Student: A lone tryptophan sits in a helix of our target, a UPF0147 family protein from Methanobrevibacter sp.

The target is: MSSQIDEVCEILDYIADNNTVPRNIREAAGDSSNLLKDEEQDQSIKISTVLGKLDEISNDPNIPVHARTLIWEVLSKLESI

The starting nanobody is: QVQLVESGGGSVQAGGSLRLSCAASGVTFRIAAEGWFRQAPGKQREFVAAIGMTAGRAYYADSVKGRFTITRDNAKNTMYLQMDSLKPEDTAVYYCNAFVLEPGRKIEEYWGQGTQVTVSS

Modelled complex:
């Protein structure tokens, strides 16, 4: 797993464990982190799946700004891979 | 230890401009995300703007869209907020905020001391 993927997973895990973040966002972050860590799936498929899920969440006007900015950084990192 | 220091605040008449800076020091790994918040007298702290570190994508509160611009100089580890067309409603203490990735898979939130912006009619 590249160092970029490792950083993404660290951010996603932070969101997933942060009780100030709504449950649906925490679950999406945790599921995405687990998927990216799954070595049995193709990396480009994992990345595109996570991008789609998180992009949908980042447009939700009701999520906390701090979670949105972190999700935005994750999207930016994944797009640069 | 991480420190965030704001500067550039001051007094200006409505319609004027100010540029705030937030210099970060003591960052061992990297800043994951940065932003600006403000607190007017008697009100709760509210979001103003944020910027992502990889693509530099900016996000703004509706009340400042089109008037404020957030940017970052990665070489100087400094975030900026250009504030144009200032209104009395923008009067507040402005705080910079950062999420920093620390050794040991740990993200920590930091705040600066704040800088006063006063916009008079």
């Amino acid at each position: 797993m590249s160092s970029q993927i490792d950083e993404v997973c660290e951010i996603l895990d932070y969101i997933a464990d942060n009780n100030t973040v709504p449950r649906n966002i925490r679950e999406a972050a945790g599921d995405s982190s687990n998927l990216l860590k799954d070595e049995e799936q193709d990396q480009s498929i994992k990345i595109s799946t996570v991008l789609g899920k998180l992009d949908e969440i980042s447009n939700d006007p009701n999520i906390p700004v701090h979670a949105r900015t972190l999700i935005w950084e994750v999207l930016s990192k994944l797009e640069s891979i | 230890q991480v420190q965030l220091v704001e500067s550039g605040g001051g007094s200006v008449q409505a319609g004027g401009s100010l540029r705030l800076s937030c210099a970060a020091s003591g960052v061992t790994f990297r800043i994951a995300a940065e932003g600006w918040f403000r607190q007017a007298p008697g009100k709760q702290r509210e979001f103003v703007a944020a910027i992502g570190m990889t693509a530099g994508r900016a996000y703004y509160a509706d009340s400042v869209k089109g008037r404020f611009t957030i940017t970052r100089d990665n070489a100087k580890n400094t975030m900026y907020l250009q504030m144009d067309s200032l209104k009395p409603e923008d009067t507040a203490v402005y705080y910079c905020n950062a999420f920093v990735l620390e050794p040991g898979r740990k993200i920590e939130e930091y705040w600066g001391q704040g800088t006063q912006v006063t916009v008079s009619s």

Tutor: Every structure here, and every gain, loss or tie, is a computed estimate rather than a measurement. Numbering runs sequentially along each chain. Mutations are always in the nanobody, whose starting sequence is our baseline and has no reliable pose.

Student: Take G52→K/M53→Q in CDR2, with no contacts to go on. Is the prediction gain, loss or neutral?

Tutor: Loss. The pose stays uncertain, so contacts cannot say why, and the baseline stands.

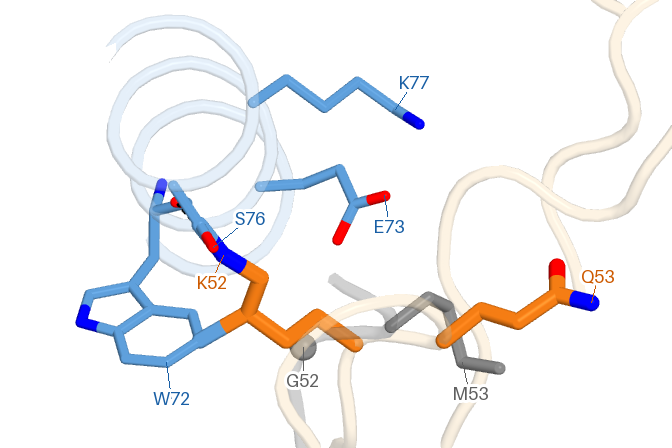
G52→K/M53→Q near target W72 and E73, with old side chains gray, new ones orange and target residues blue. Dashes in these pictures mark polar contacts in a single prediction; the text follows the consensus of the predictions, so the two can differ.

Student: If we make A32→L/F99→D, in CDR1 and CDR3, do we lose affinity?

Tutor: Yes, predicted affinity falls, again without a trustworthy pose. We keep neither mutation.

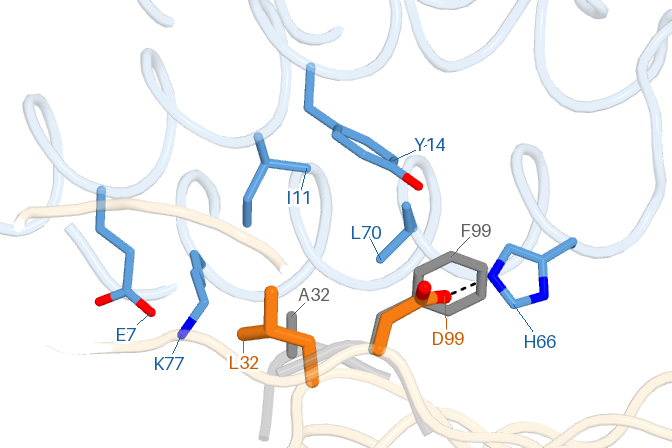
A32→L/F99→D near target I11, Y14, H66 and L70.

Student: True or false: T54→I/I107→R, in CDR2 and CDR3, makes a weaker binder.

Tutor: True, it is predicted to be weaker. No dependable pose emerges to explain it, and we drop the pair.

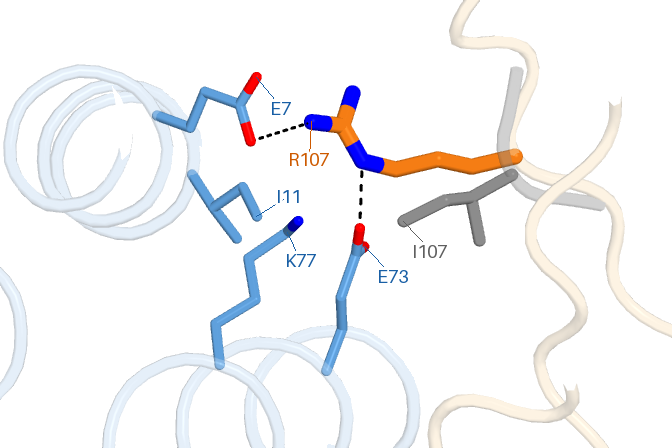
I107→R, with the old binder laid onto the new pose, near target E7, I11, E73 and K77.

Student: Does A33→P/M53→S, in CDR1 and CDR2, loosen the hold?

Tutor: No, the computed hold is about the same. The pose is still unresolved, and the baseline stays.

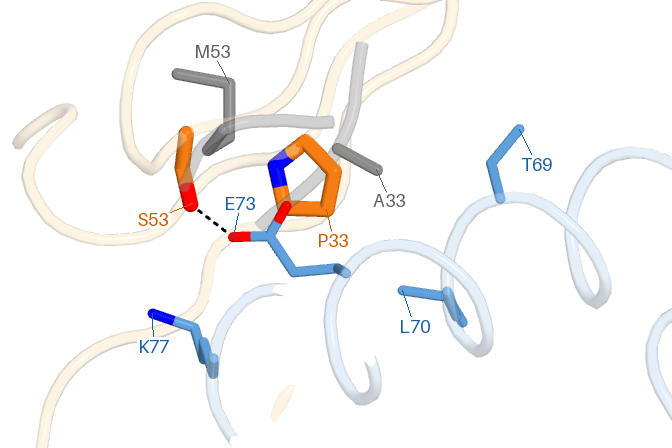
A33→P/M53→S near target T69, L70 and E73.

Student: How would you label G52→A/M53→S, both in CDR2?

Tutor: A predicted gain, and our new baseline. A credible pose appears, with A52 against target W72 and E73, and S53 making a backbone hydrogen bond to E73. Alanine may steady the loop where glycine was flexible, though it is not tried alone.

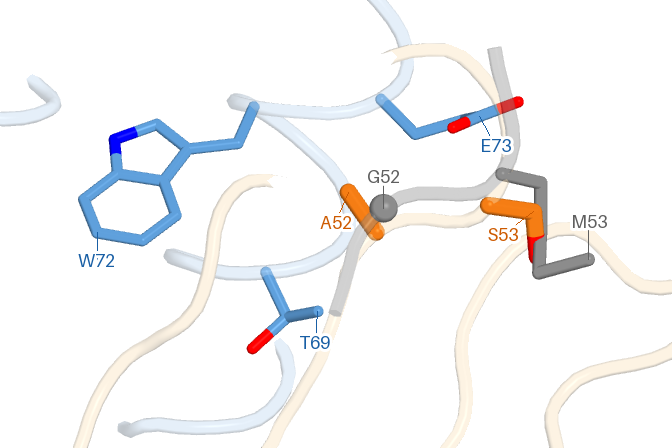
G52→A/M53→S near target T69, W72 and E73.

Student: In CDR1, F29 rests on target E7, while A32 grazes I11, L70 and E73. Does F29→Y/A32→G cost affinity?

Tutor: Yes, predicted affinity drops and the pose becomes uncertain, so we discard it. Glycine may leave too little against that partly hydrophobic patch, but the tyrosine could also contribute.

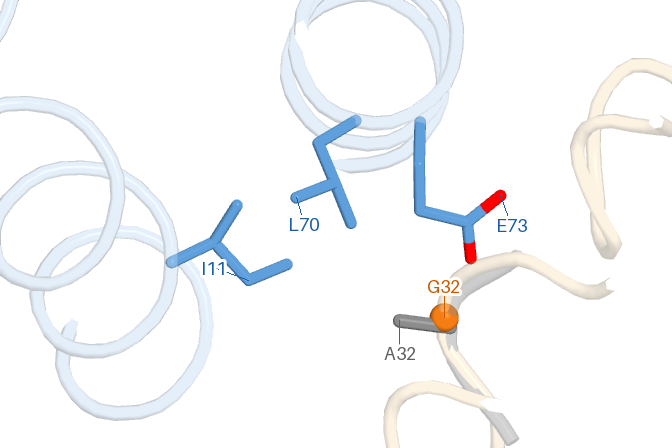
A32→G near target I11, L70 and E73.

Student: A32 has those light contacts, and its neighbour A33 lies on target T69. True or false: A32→L/A33→P weakens binding.

Tutor: False, it is predicted to strengthen it, and becomes the baseline. The pose shifts: L32 meets target I11, and P33 meets L70 and E73. The nanobody's framework joins in, F37 on V65 and F47 on W72, which A50 also reaches. Its F29 leaves E7, and its R30 gives up a salt bridge to E73 but escapes the like charge of K77. Better nonpolar packing is a likely reason. Both mutations appeared earlier without benefit, so context seems to matter.

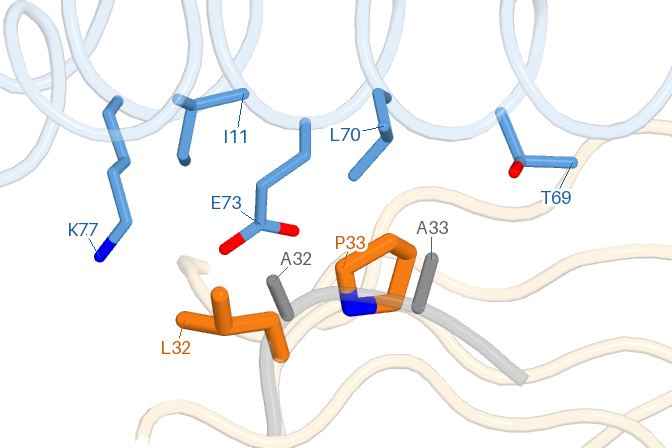
A32→L/A33→P near target I11, T69, L70 and E73.

Student: In CDR3, R105 forms a salt bridge with target E10, and I107 sits against E10, I11 and Y14. Does R105→K/I107→V reduce the hold?

Tutor: Yes, the modelled hold is reduced, and we keep the baseline. K105 only brushes E10, and V107 retains just I11 and Y14. Nanobody L101 picks up E10, but R30, A50 and T54 lose packing. The shorter side chains probably reach less well.

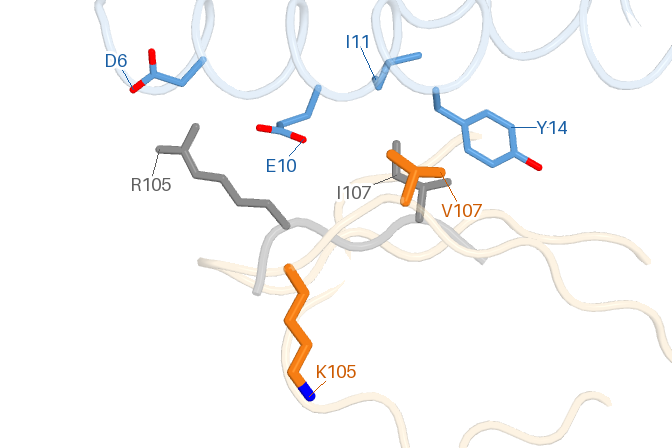
R105→K/I107→V near target E10, I11 and Y14.

Student: R30 in CDR1 now pairs with target E7, and I107 covers E10, I11 and Y14. Gain, loss or neutral for R30→G/I107→R?

Tutor: A large predicted loss, with no reliable pose, so it is dropped. Removing a salt bridge and putting a charge against hydrophobic I11 could each do harm.

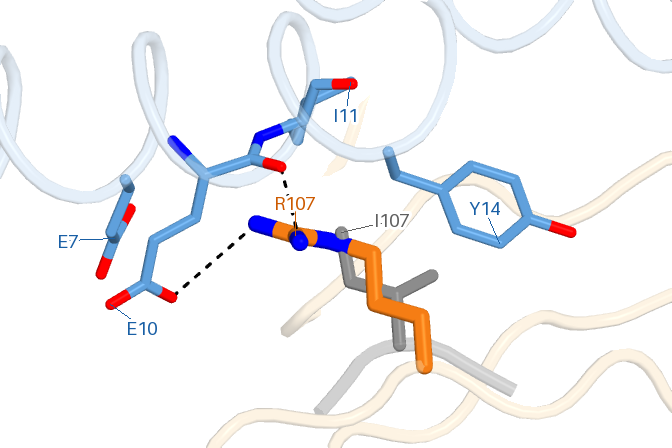
I107→R near target E7, E10, I11 and Y14.

Student: F29 now has no steady partner, and Y59 in CDR2 leans on target W72. With F29→Y/Y59→H, do we lose affinity?

Tutor: No, we are predicted to gain it, and both mutations join the baseline. Y29 skims target E7, and H59 still presents a ring to W72. Such small contact changes hardly explain the gain.

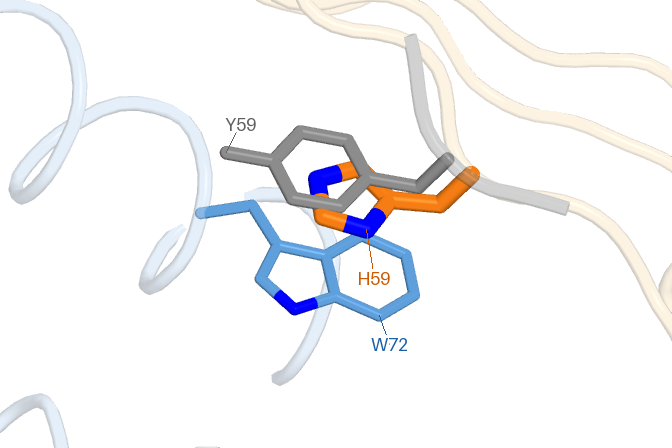
Y59→H beside target W72.

Student: S53 hydrogen-bonds to target E73, and R105 has salt bridges to D6 and E10. True or false: S53→R/R105→H makes a weaker binder.

Tutor: True, the prediction is weaker, and the baseline holds. R53 keeps only the backbone bond to E73, although nanobody A52 and T54 add contacts there. H105 packs against E10 and hydrogen-bonds to it, but the salt bridges vanish. A mostly uncharged histidine probably suits this acidic patch less.

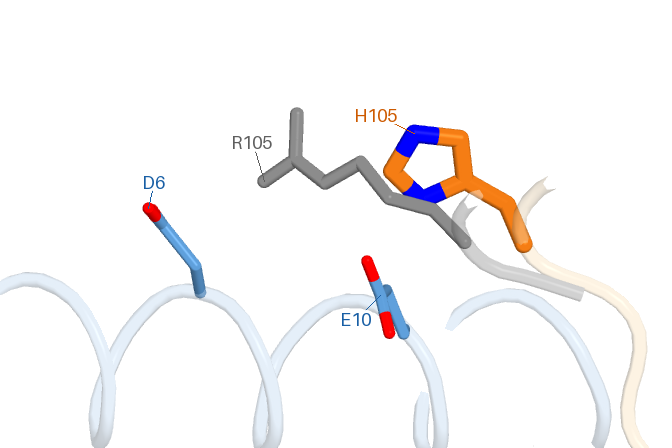
R105→H near target D6 and E10.

Student: P33 nestles against target L70 and E73, and R57 in CDR2 pairs with E79. Does P33→W/R57→N weaken the hold?

Tutor: Yes, the predicted hold is far weaker and the pose is no longer credible, so we reject it. Tryptophan may be too bulky for proline's niche, and asparagine cannot supply arginine's charge.

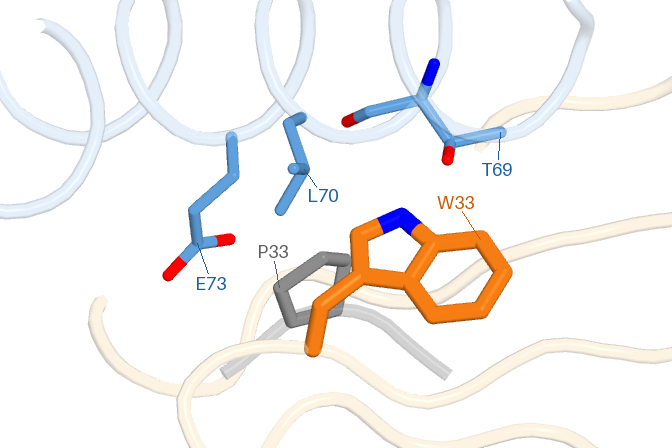
P33→W near target T69, L70 and E73.

Student: Neither E34 in CDR1 nor K106 in CDR3 touches the target steadily. What label does E34→M/K106→R get?

Tutor: A predicted gain, and it becomes the baseline. Neither new residue makes steady contact either, so the contacts offer no explanation. Shedding a negative charge might help against an acidic target, but that is conjecture.

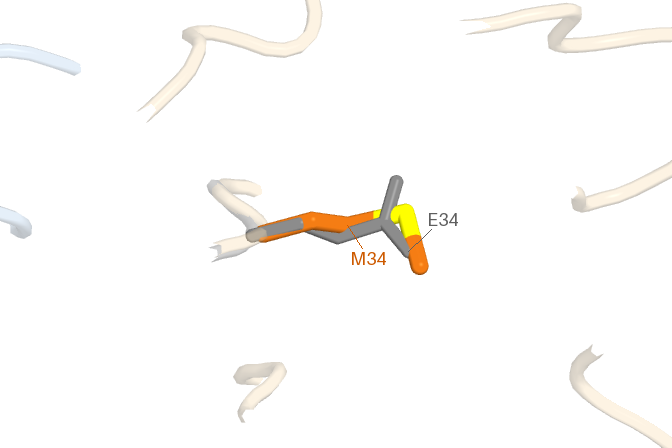
E34→M, with no target residue close enough to be drawn.

Student: A50 in CDR2 touches target W72, while F99 in CDR3 spans Y14, H66 and L70. Do we lose affinity with A50→S/F99→T?

Tutor: Yes, computed affinity falls, and we keep neither. S50 merely grazes T69 and W72, and T99 reaches only L70. Polar replacements probably fit these ring-rich surfaces poorly, and threonine covers much less than phenylalanine.

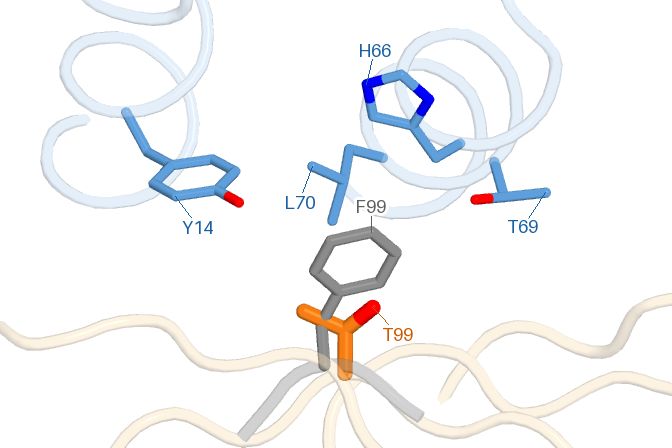
F99→T near target Y14, H66 and L70.

Student: A52 now lightly touches target E73 and S76, and R57 has its salt bridge to E79. True or false: A52→Y/R57→H weakens binding.

Tutor: True, it is predicted to be much weaker, so the baseline stays. Y52 spreads over W72, E73 and S76, while H57 trades the salt bridge for packing and a hydrogen bond at S76. Nanobody A50 loses W72, and T54 rearranges its contacts with S76. Tyrosine may crowd the loop, and the lost charge pair may outweigh the new contacts.

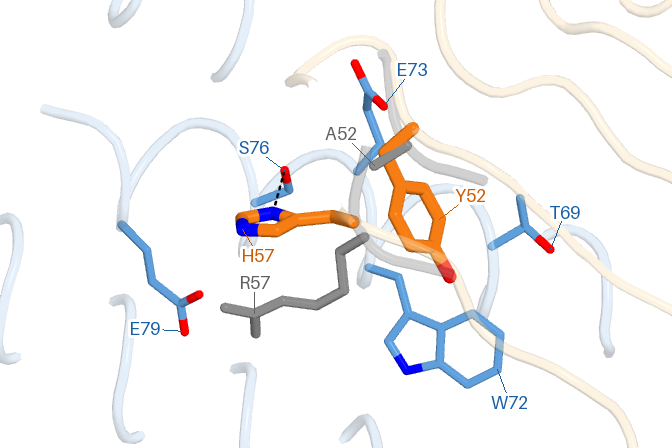
A52→Y/R57→H near target W72, E73, S76 and E79.

Student: H59 lies against target W72, and F99 against Y14, H66 and L70. Does H59→Y/F99→L reduce the hold?

Tutor: Yes, the modelled hold drops sharply, and the variant is set aside. Y59 still meets W72, and nanobody I107 gains L70, but L99 loses Y14. Threonine lost that contact too, suggesting phenylalanine's reach matters. Yet we also undo half of an earlier gain, so the blame may be shared.

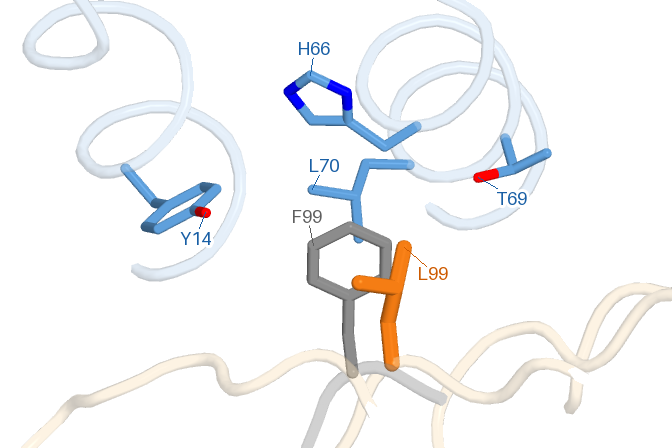
F99→L near target Y14, H66 and L70.

Student: Which design comes out best overall?

Tutor: The baseline carrying F29→Y/A32→L/A33→P/E34→M/G52→A/M53→S/Y59→H/K106→R. It has a confident modelled interface and is predicted to bind far better than the start.

Its sequence is: QVQLVESGGGSVQAGGSLRLSCAASGVTYRILPMGWFRQAPGKQREFVAAIASTAGRAHYADSVKGRFTITRDNAKNTMYLQMDSLKPEDTAVYYCNAFVLEPGRRIEEYWGQGTQVTVSS

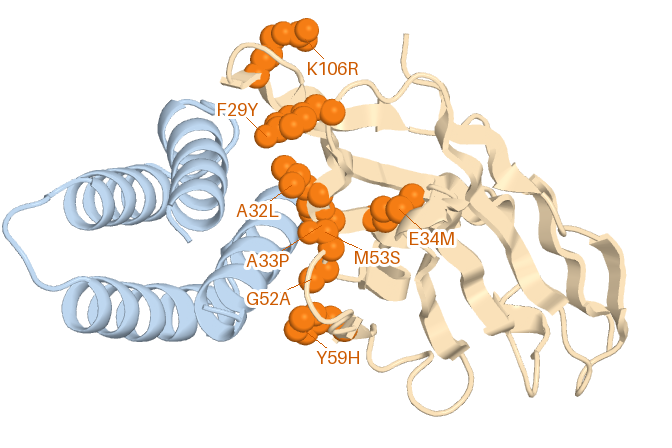
The final complex, target pale blue and nanobody pale orange, with side chains that differ from the start as orange spheres.

Student: What does this target want from a binder?

Tutor: The predictions favor a largely nonpolar core laid across its helices. Target W72 takes nanobody F47, a small A50 and the ring of H59, while V65 takes F37 and F47. Target I11, Y14, H66 and L70 are covered by leucine at 32, compact proline at 33, phenylalanine at 99 and isoleucine at 107.

Around that core, they favor arginines facing the target's glutamates: R30 to E7, R105 to E10 and R57 to E79. In CDR2, a small A52 sits beside S53 and T54, which hydrogen-bond to target E73 and S76.

They disfavor replacing those arginines, shrinking 99 or 107, putting a charge at either, and adding bulk at 33 or 52. Since the mutations all come in pairs, each of these single-position preferences remains an inference.